# Side-chain requirements at a nanobody–PAS domain interface

A surface that mixes exposed hydrophobic residues with arginines poses a double problem: a binder must cover the nonpolar side chains while leaving the neighbouring charges solvated or paired. Here a nanobody meets such a site on a PAS domain S-box-containing protein from *Nitrosomonas*. All structures and changes in binding described are computed predictions, not measurements.

Target sequence: MNITSENTAELYDSRLQLRNKTTPVTLILTENGTVIESNEKSEKLLGLTIGKTGRKHISSLIPLLTEIDLLEKGNERVNPYLRFLSRIGHRFKVTGAQGRELSCLLYFSDIEYDNQHLIMVMIHPA

Starting nanobody: QVQLQESGGGLVQAGGSLRLSCTASGRTSSIRAMGWFRQAPGKDREFVAAIRWSDGDTDNAGSVKGRFTISRDNAKNTVYLQMNSLKPEDTAVYYCAAFVTGSSDPYLIEIYWGQGTQVTVSS

Structure prediction before any mutation:
């Protein structure tokens, strides 16, 4: 599916979700895996500063991504294996604040914002 | 534990079709999903398709979308992969996988693998 529907729904949802106090820890990534936005809850769980991403690569937070590509090869979309693992409730290892190892449910979504394809990751500690 | 038996591999010409089957036995009441992975010579094992057991929801790799269809028969604990419009790049060992709930934690997923079945697509 092309991302035209994402221009209307995903743009609205991505910014609103980052500001909603009930929203889980949420990160916005470039296609290269660089964290460019995060929400307030990220500071407590991951040690990220509110309003500053630190320009970390997602693989420093989710070690599996040093072994499995974020995007499907030859495709600009989230790796379907990552989406599948999320949909069946797989617990990902996540590096939290001060290097603590966490076990989290992760949800990866393709979004479109300002004519850019971005990836949203929601992180639920288990 | 879960045991998996694959069948249906073989040699086929490009443009042809094959249907793979995988039957689970053992602790099958705890299966959350079943699916297929493949590994071509010199490449990493890659996800092909999966089906969630509770509702039959499916997911497919982009490279096979529209050509491969995963389906299931819950009564037989069997998953099928219908492979149409086969290409030489689909040549691989195809592995069945079962994703099974751990006994003490519903978020703990254990993965069981079949022995693999060879699919060879000649040009």
């Amino acid at each position: 599916m092309n991302i035209t529907s994402e221009n209307t729904a995903e743009l609205y949802d991505s910014r609103l979700q980052l500001r909603n106090k009930t929203t889980p820890v949420t990160l916005i990534l470039t296609e290269n895996g660089t964290v460019i936005e995060s929400n307030e809850k990220s500071e407590k769980l991951l040690g990220l500063t509110i309003g500053k991403t630190g320009r970390k690569h997602i693989s420093s937070l989710i070690p599996l991504l040093t072994e499995i590509d974020l995007l499907e090869k030859g495709n600009e979309r989230v790796n379907p294996y990552l989406r599948f693992l999320s949909r069946i409730g797989h617990r990902f290892k996540v590096t939290g604040a001060q290097g603590r190892e966490l076990s989290c449910l992760l949800y990866f979504s393709d979004i479109e914002y300002d004519n850019q394809h971005l990836i949203m990751v929601m992180i639920h500690p288990a | 534990q879960v045991q998996l038996q694959e069948s249906g591999g073989g040699l086929v010409q490009a443009g042809g079709s094959l249907r793979l089957s995988c039957t689970a036995s053992g602790r099958t009441s705890s299966i959350r999903a079943m699916g297929w992975f493949r590994q071509a010579p010199g490449k990493d094992r890659e996800f092909v398709a999966a089906i969630r057991w509770s509702d039959g929801d499916t997911d497919n790799a982009g490279s096979v979308k529209g050509r491969f269809t995963i389906s299931r028969d819950n009564a037989k604990n069997t998953v099928y992969l219908q492979m149409n419009s086969l290409k030489p790049e689909d040549t691989a060992v195809y592995y069945c996988a079962a994703f099974v709930t751990g006994s003490s934690d519903p978020y703990l997923i254990e993965i069981y693998w079949g022995q693999g079945t060879q699919v060879t697509v000649s040009s």

Numbering is sequential along each chain and follows no antibody scheme. In the starting model, binder Ala33, Phe37, Phe47, Ala50 and Phe99 cover a helical patch formed by target Pro80, Tyr81, Phe84 and Ile88, while binder Asp57 and Asp59 form salt bridges with target Arg87. Each mutant is compared with the parent sequence, meaning the best design so far.

## CDR3 and the helical patch

Binding after I111P is predicted to be on par with that of the parent sequence. Ile111, in CDR3, only grazes target Tyr81, and proline keeps no lasting contact, although binder Ile109 gains packing against target Ile88. Little appears to be at stake in this exchange, and isoleucine stays.

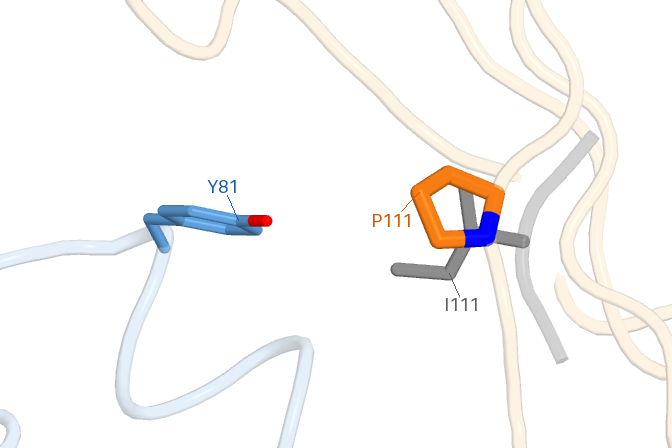
I111P near target Tyr81, with the old side chain in gray, the new one in orange and the target in blue. Only one of the repeated predictions is pictured each time, with dashes for its possible hydrogen bonds; a bond that most other predictions lack is treated as absent in the text.

With F99L, interaction with the target is expected to be strongly disfavoured. Phe99 of CDR3 rests against target Phe84 and Ile88, whereas the mutant cannot be placed reliably. Leucine preserves hydrophobicity, so the size or flat aromatic face of phenylalanine probably matters.

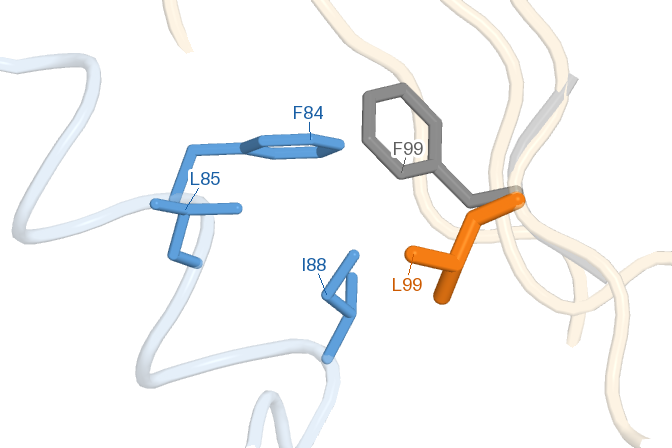
F99L laid onto the earlier pose, with target Phe84, Leu85 and Ile88.

Should F99Q be made, recognition of the target is predicted to deteriorate sharply. A polar amide replaces the ring facing target Phe84 and Ile88, and no dependable complex emerges. Glutamine would presumably shed water there without finding hydrogen-bond partners.

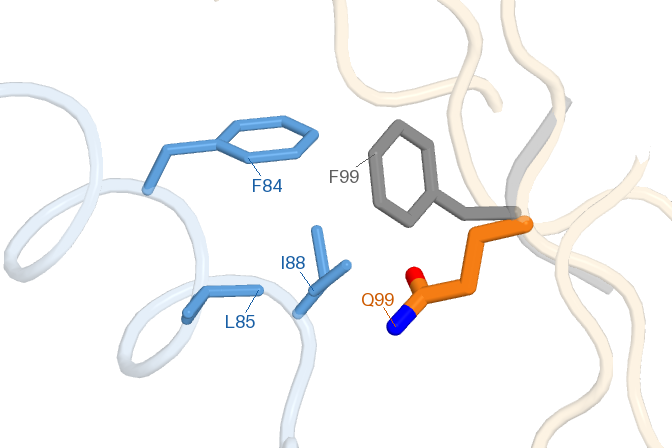
F99Q laid onto the earlier pose, with target Phe84, Leu85 and Ile88.

Modelled binding after T58V+D59N+F99E is far worse than that of the parent sequence. In CDR2, Thr58 had bonded to target Arg87 through its backbone, and Asp59 had supplied a countercharge that asparagine lacks. Glu99 also brings a charge to the hydrophobic patch. The mutant has no reliable orientation, and the loss cannot be assigned to one substitution.

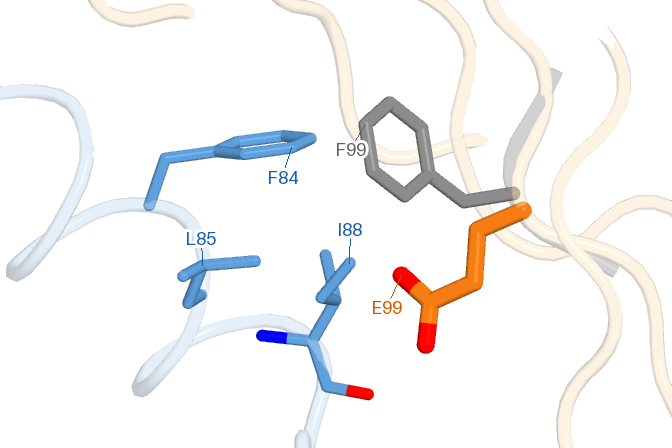
F99E laid onto the earlier pose, beside target Phe84, Leu85 and Ile88.

## The CDR3 loop and its CDR2 neighbours

In the V100P mutant, interaction with the target is predicted to be favoured. Neither valine nor proline at this CDR3 position touches the target consistently, so contacts do not explain the gain. Proline restricts the backbone and may help to position the adjacent Phe99. V100P enters the parent sequence.

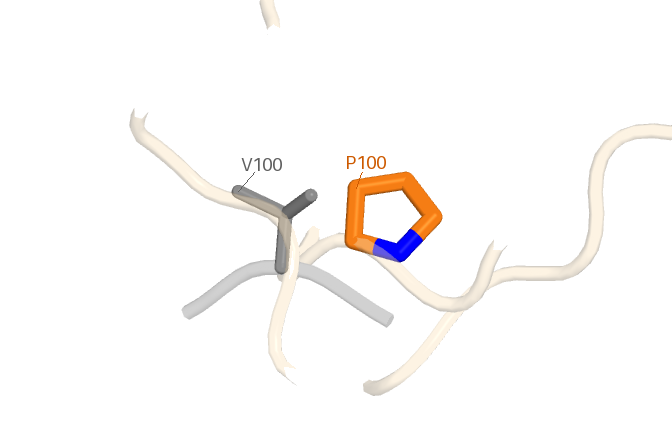
V100P, with no target residue close enough to be drawn.

Should R52W+Y107E+I109V be introduced, computed recognition deteriorates severely. In the parent sequence, Arg52 of CDR2 hydrogen-bonds to the backbone of target Arg87, despite their like charges, and lies against target Ile88. In CDR3, Tyr107 and Ile109 meet target Arg91 and His90, respectively. Altering shape or charge at all these sites leaves no credible complex, and the individual effects are unresolved.

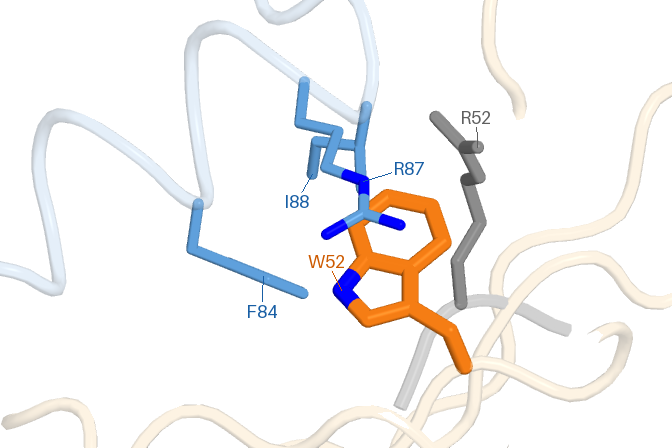
R52W with target Phe84, Arg87 and Ile88.

Binding after P100V+T101S+I111E is expected to be much weaker than that of the parent sequence. Of the original CDR3 residues, only Ile111 even brushes the target, at Tyr81, yet the mutant finds no convincing placement. Losing the proline plausibly contributes, and a carboxylate near the hydrophobic patch may add to the cost.

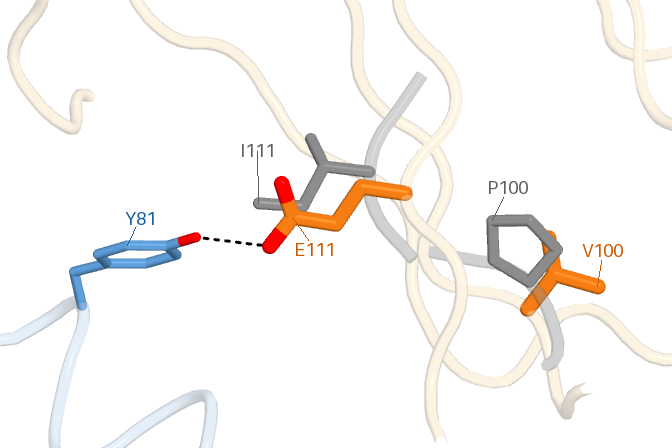
I111E and P100V with target Tyr81.

With S104E, the predicted interaction is essentially unaffected. Neither serine nor glutamate engages the target steadily, which suggests that this part of CDR3 can leave a charge in solvent. The substitution is not kept.

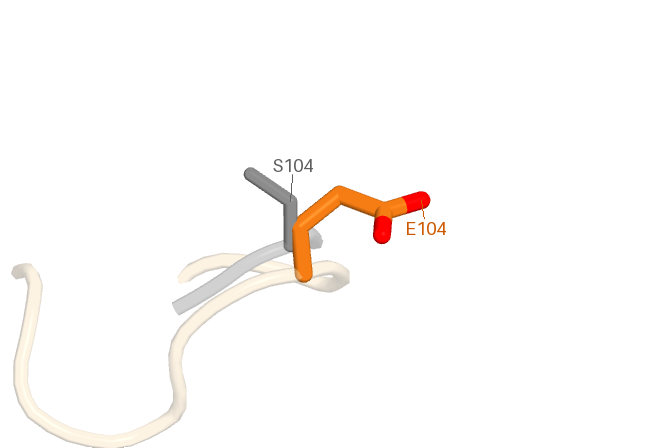
S104E, with no target residue near enough to be shown.

## CDR3 against the target's strands

Should A50I+Y107W+I109V be made, recognition is expected to deteriorate greatly. Binder Ala50, in CDR2, sits against target Phe84, while binder Tyr107 and Ile109 adjoin target Arg91 and His90. No trustworthy complex is obtained for the mutant. Isoleucine may crowd Phe84 and valine may fall short of His90, but neither substitution is examined alone.

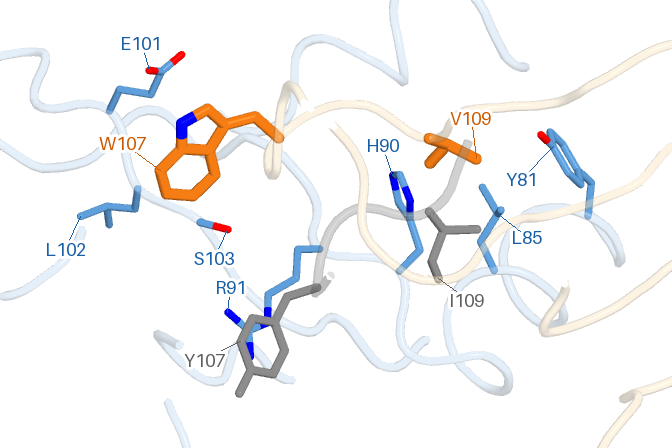
Y107W and I109V laid onto the earlier pose, with target residues including His90, Arg91 and Glu101.

Predicted binding after Y107W alone is worse than that of the parent sequence. Tyrosine lies along target Arg91, whereas the larger indole settles against target Lys93 and Glu101. Binder Arg32 gains a hydrogen bond to the backbone of target Gly89, apparently without compensating. The loss is milder than in the preceding mutant, implying that A50I, I109V or both did further harm.

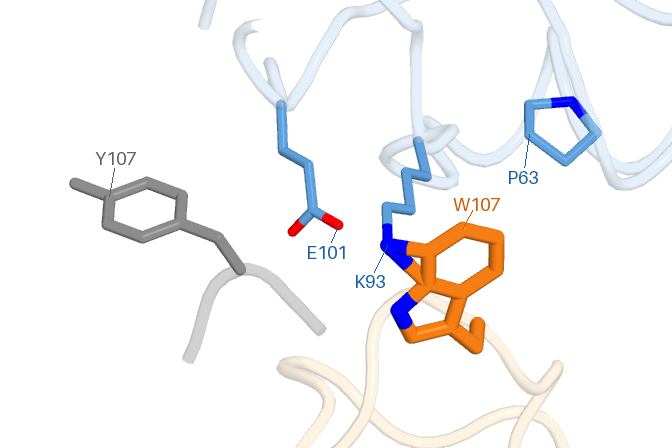
Y107W with target Pro63, Lys93 and Glu101, the old binder laid onto the new pose.

In the Y107I mutant, the modelled interaction is heavily disfavoured. The ring that met target Arg91 is removed, and the binder's position becomes uncertain. A shorter, β-branched side chain without a polar group may be ill suited to these charged strands.

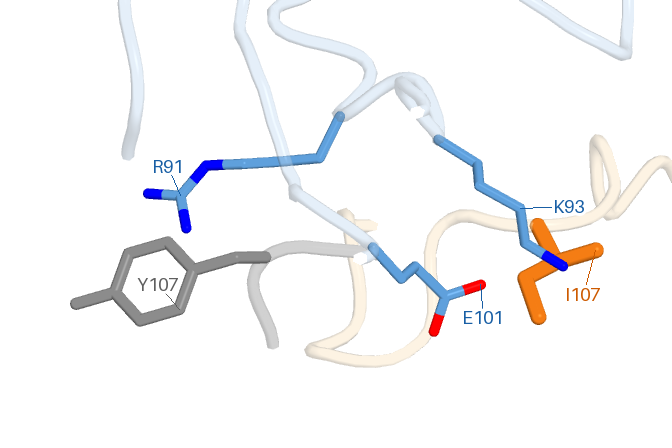
Y107I laid onto the earlier pose, with target Arg91, Lys93 and Glu101.

Should Y107Q be made, recognition is predicted to improve. Glutamine preserves the packing against target Arg91 and adds a hydrogen bond to it, and binder Leu108 now reaches the same arginine. Taken with tryptophan and isoleucine, this suggests that reach and a polar tip count for more here than hydrophobic bulk. Y107Q is carried forward.

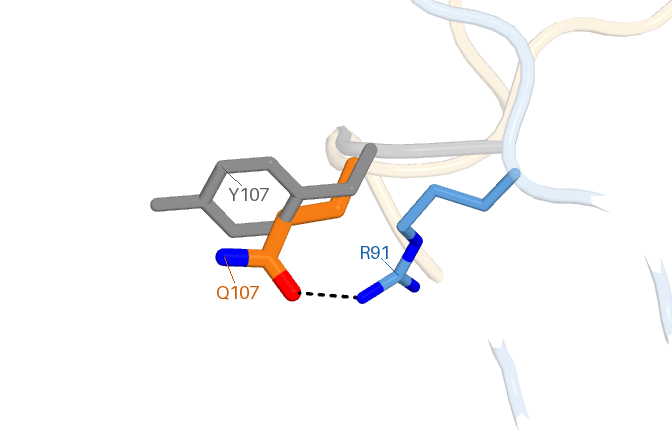
Y107Q with target Arg91.

## CDR2 and the helix arginines

Binding after D59E is computed to be better than that of the parent sequence. Binder Asp59 contacts target Phe84 and pairs with Arg87. Glutamate, one methylene longer, retains both, touches target Pro80 and forms a further salt bridge with target Arg83, which may account for the gain.

The binder also shifts. Its Arg32 and Ala33 meet target Ile88, and its Thr58 backbone bonds to target Arg87. In exchange, its Phe47 and Phe99 leave target Phe84, and its Gln107 loses the hydrogen bond to target Arg91. D59E joins the parent sequence.

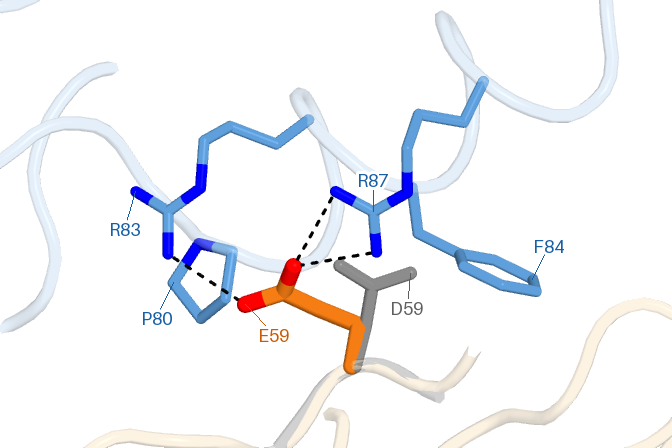
D59E with target Pro80, Arg83, Phe84 and Arg87.

With E59Y, interaction is expected to be largely unaffected. Tyrosine lies against target Phe84 and Arg87 but forfeits the salt bridges and the Pro80 contact, and the backbone bond from binder Thr58 disappears. New packing, of binder Arg52 on target Arg87 and binder Phe99 on target Phe84, may offset these losses. Glu59 is retained.

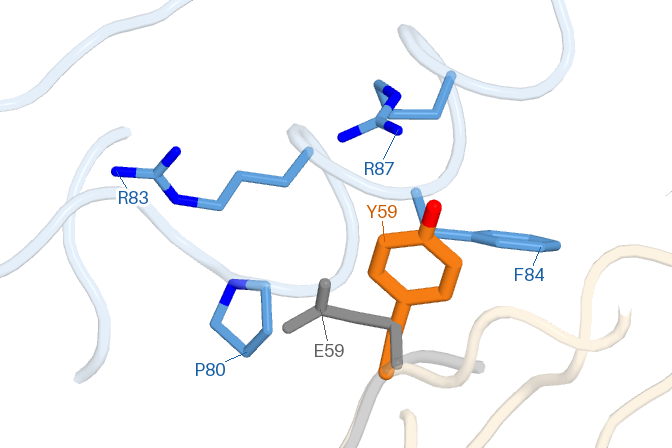
E59Y with target Pro80, Arg83, Phe84 and Arg87.

## CDR3 between helix and strands

Should Q107Y+I109L+I111L be introduced, predicted recognition improves. Binder Gln107, by now hydrogen-bonded to target Glu101, gives way to a tyrosine spread across target Phe92, Lys93, Leu102 and Ser103. Like the isoleucines they replace, binder Leu109 contacts target Leu64, Leu85 and His90, and binder Leu111 only skims target Tyr81. Binder Phe99 regains target Phe84 and adds Leu85.

The restored tyrosine thus has different partners from before, so the preference at this position may depend on its surroundings. No single substitution can be credited, and all three are kept.

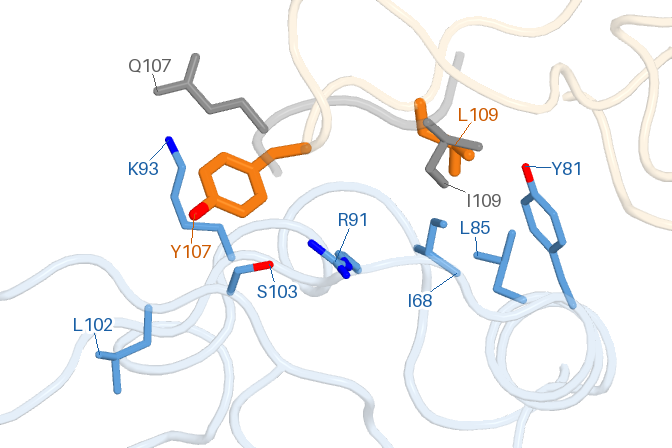
I109L and Q107Y with target residues including Leu85, Lys93, Leu102 and Ser103.

## The interface as a whole

This last mutant is the best design overall. It differs from the starting nanobody by D59E+V100P+I109L+I111L, is predicted to bind far better, and has a confidently modelled interface.

Final sequence: QVQLQESGGGLVQAGGSLRLSCTASGRTSSIRAMGWFRQAPGKDREFVAAIRWSDGDTENAGSVKGRFTISRDNAKNTVYLQMNSLKPEDTAVYYCAAFPTGSSDPYLLELYWGQGTQVTVSS

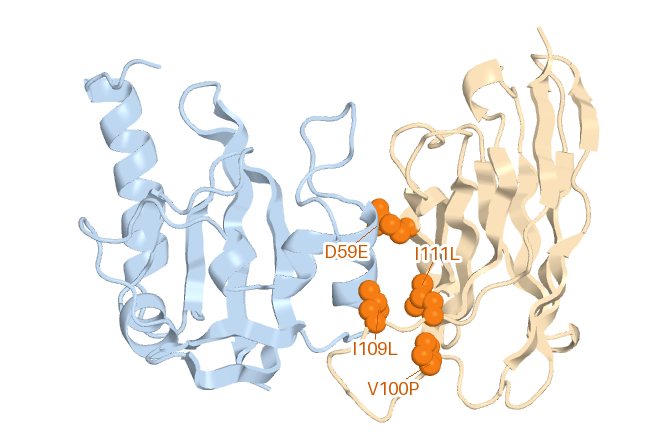
The final complex, with the target in pale blue, the binder in pale orange and side chains that differ from the start as orange spheres.

The predictions favour a binder that covers target Tyr81, Phe84, Leu85 and Ile88 with phenylalanine at position 99, supported by its own Phe37, Phe47, Ala33 and Ala50. Proline is preferred to valine at binder position 100, probably for conformational reasons. Around target Arg87, the favoured design uses Arg52, Asp57, the Thr58 backbone and a side chain at 59 longer than aspartate, with glutamate and tyrosine faring similarly.

Towards the target's strands, the models favour a long, polar-tipped residue at binder position 107, glutamine or tyrosine according to context, and retain an aliphatic residue such as leucine at 109. They argue against leucine or polar replacements for Phe99, and against tryptophan or isoleucine at 107. Bulkier residues at binder positions 50 and 52, valine at 109 and glutamate at 111 also warrant caution, although they are disfavoured here only as parts of combinations.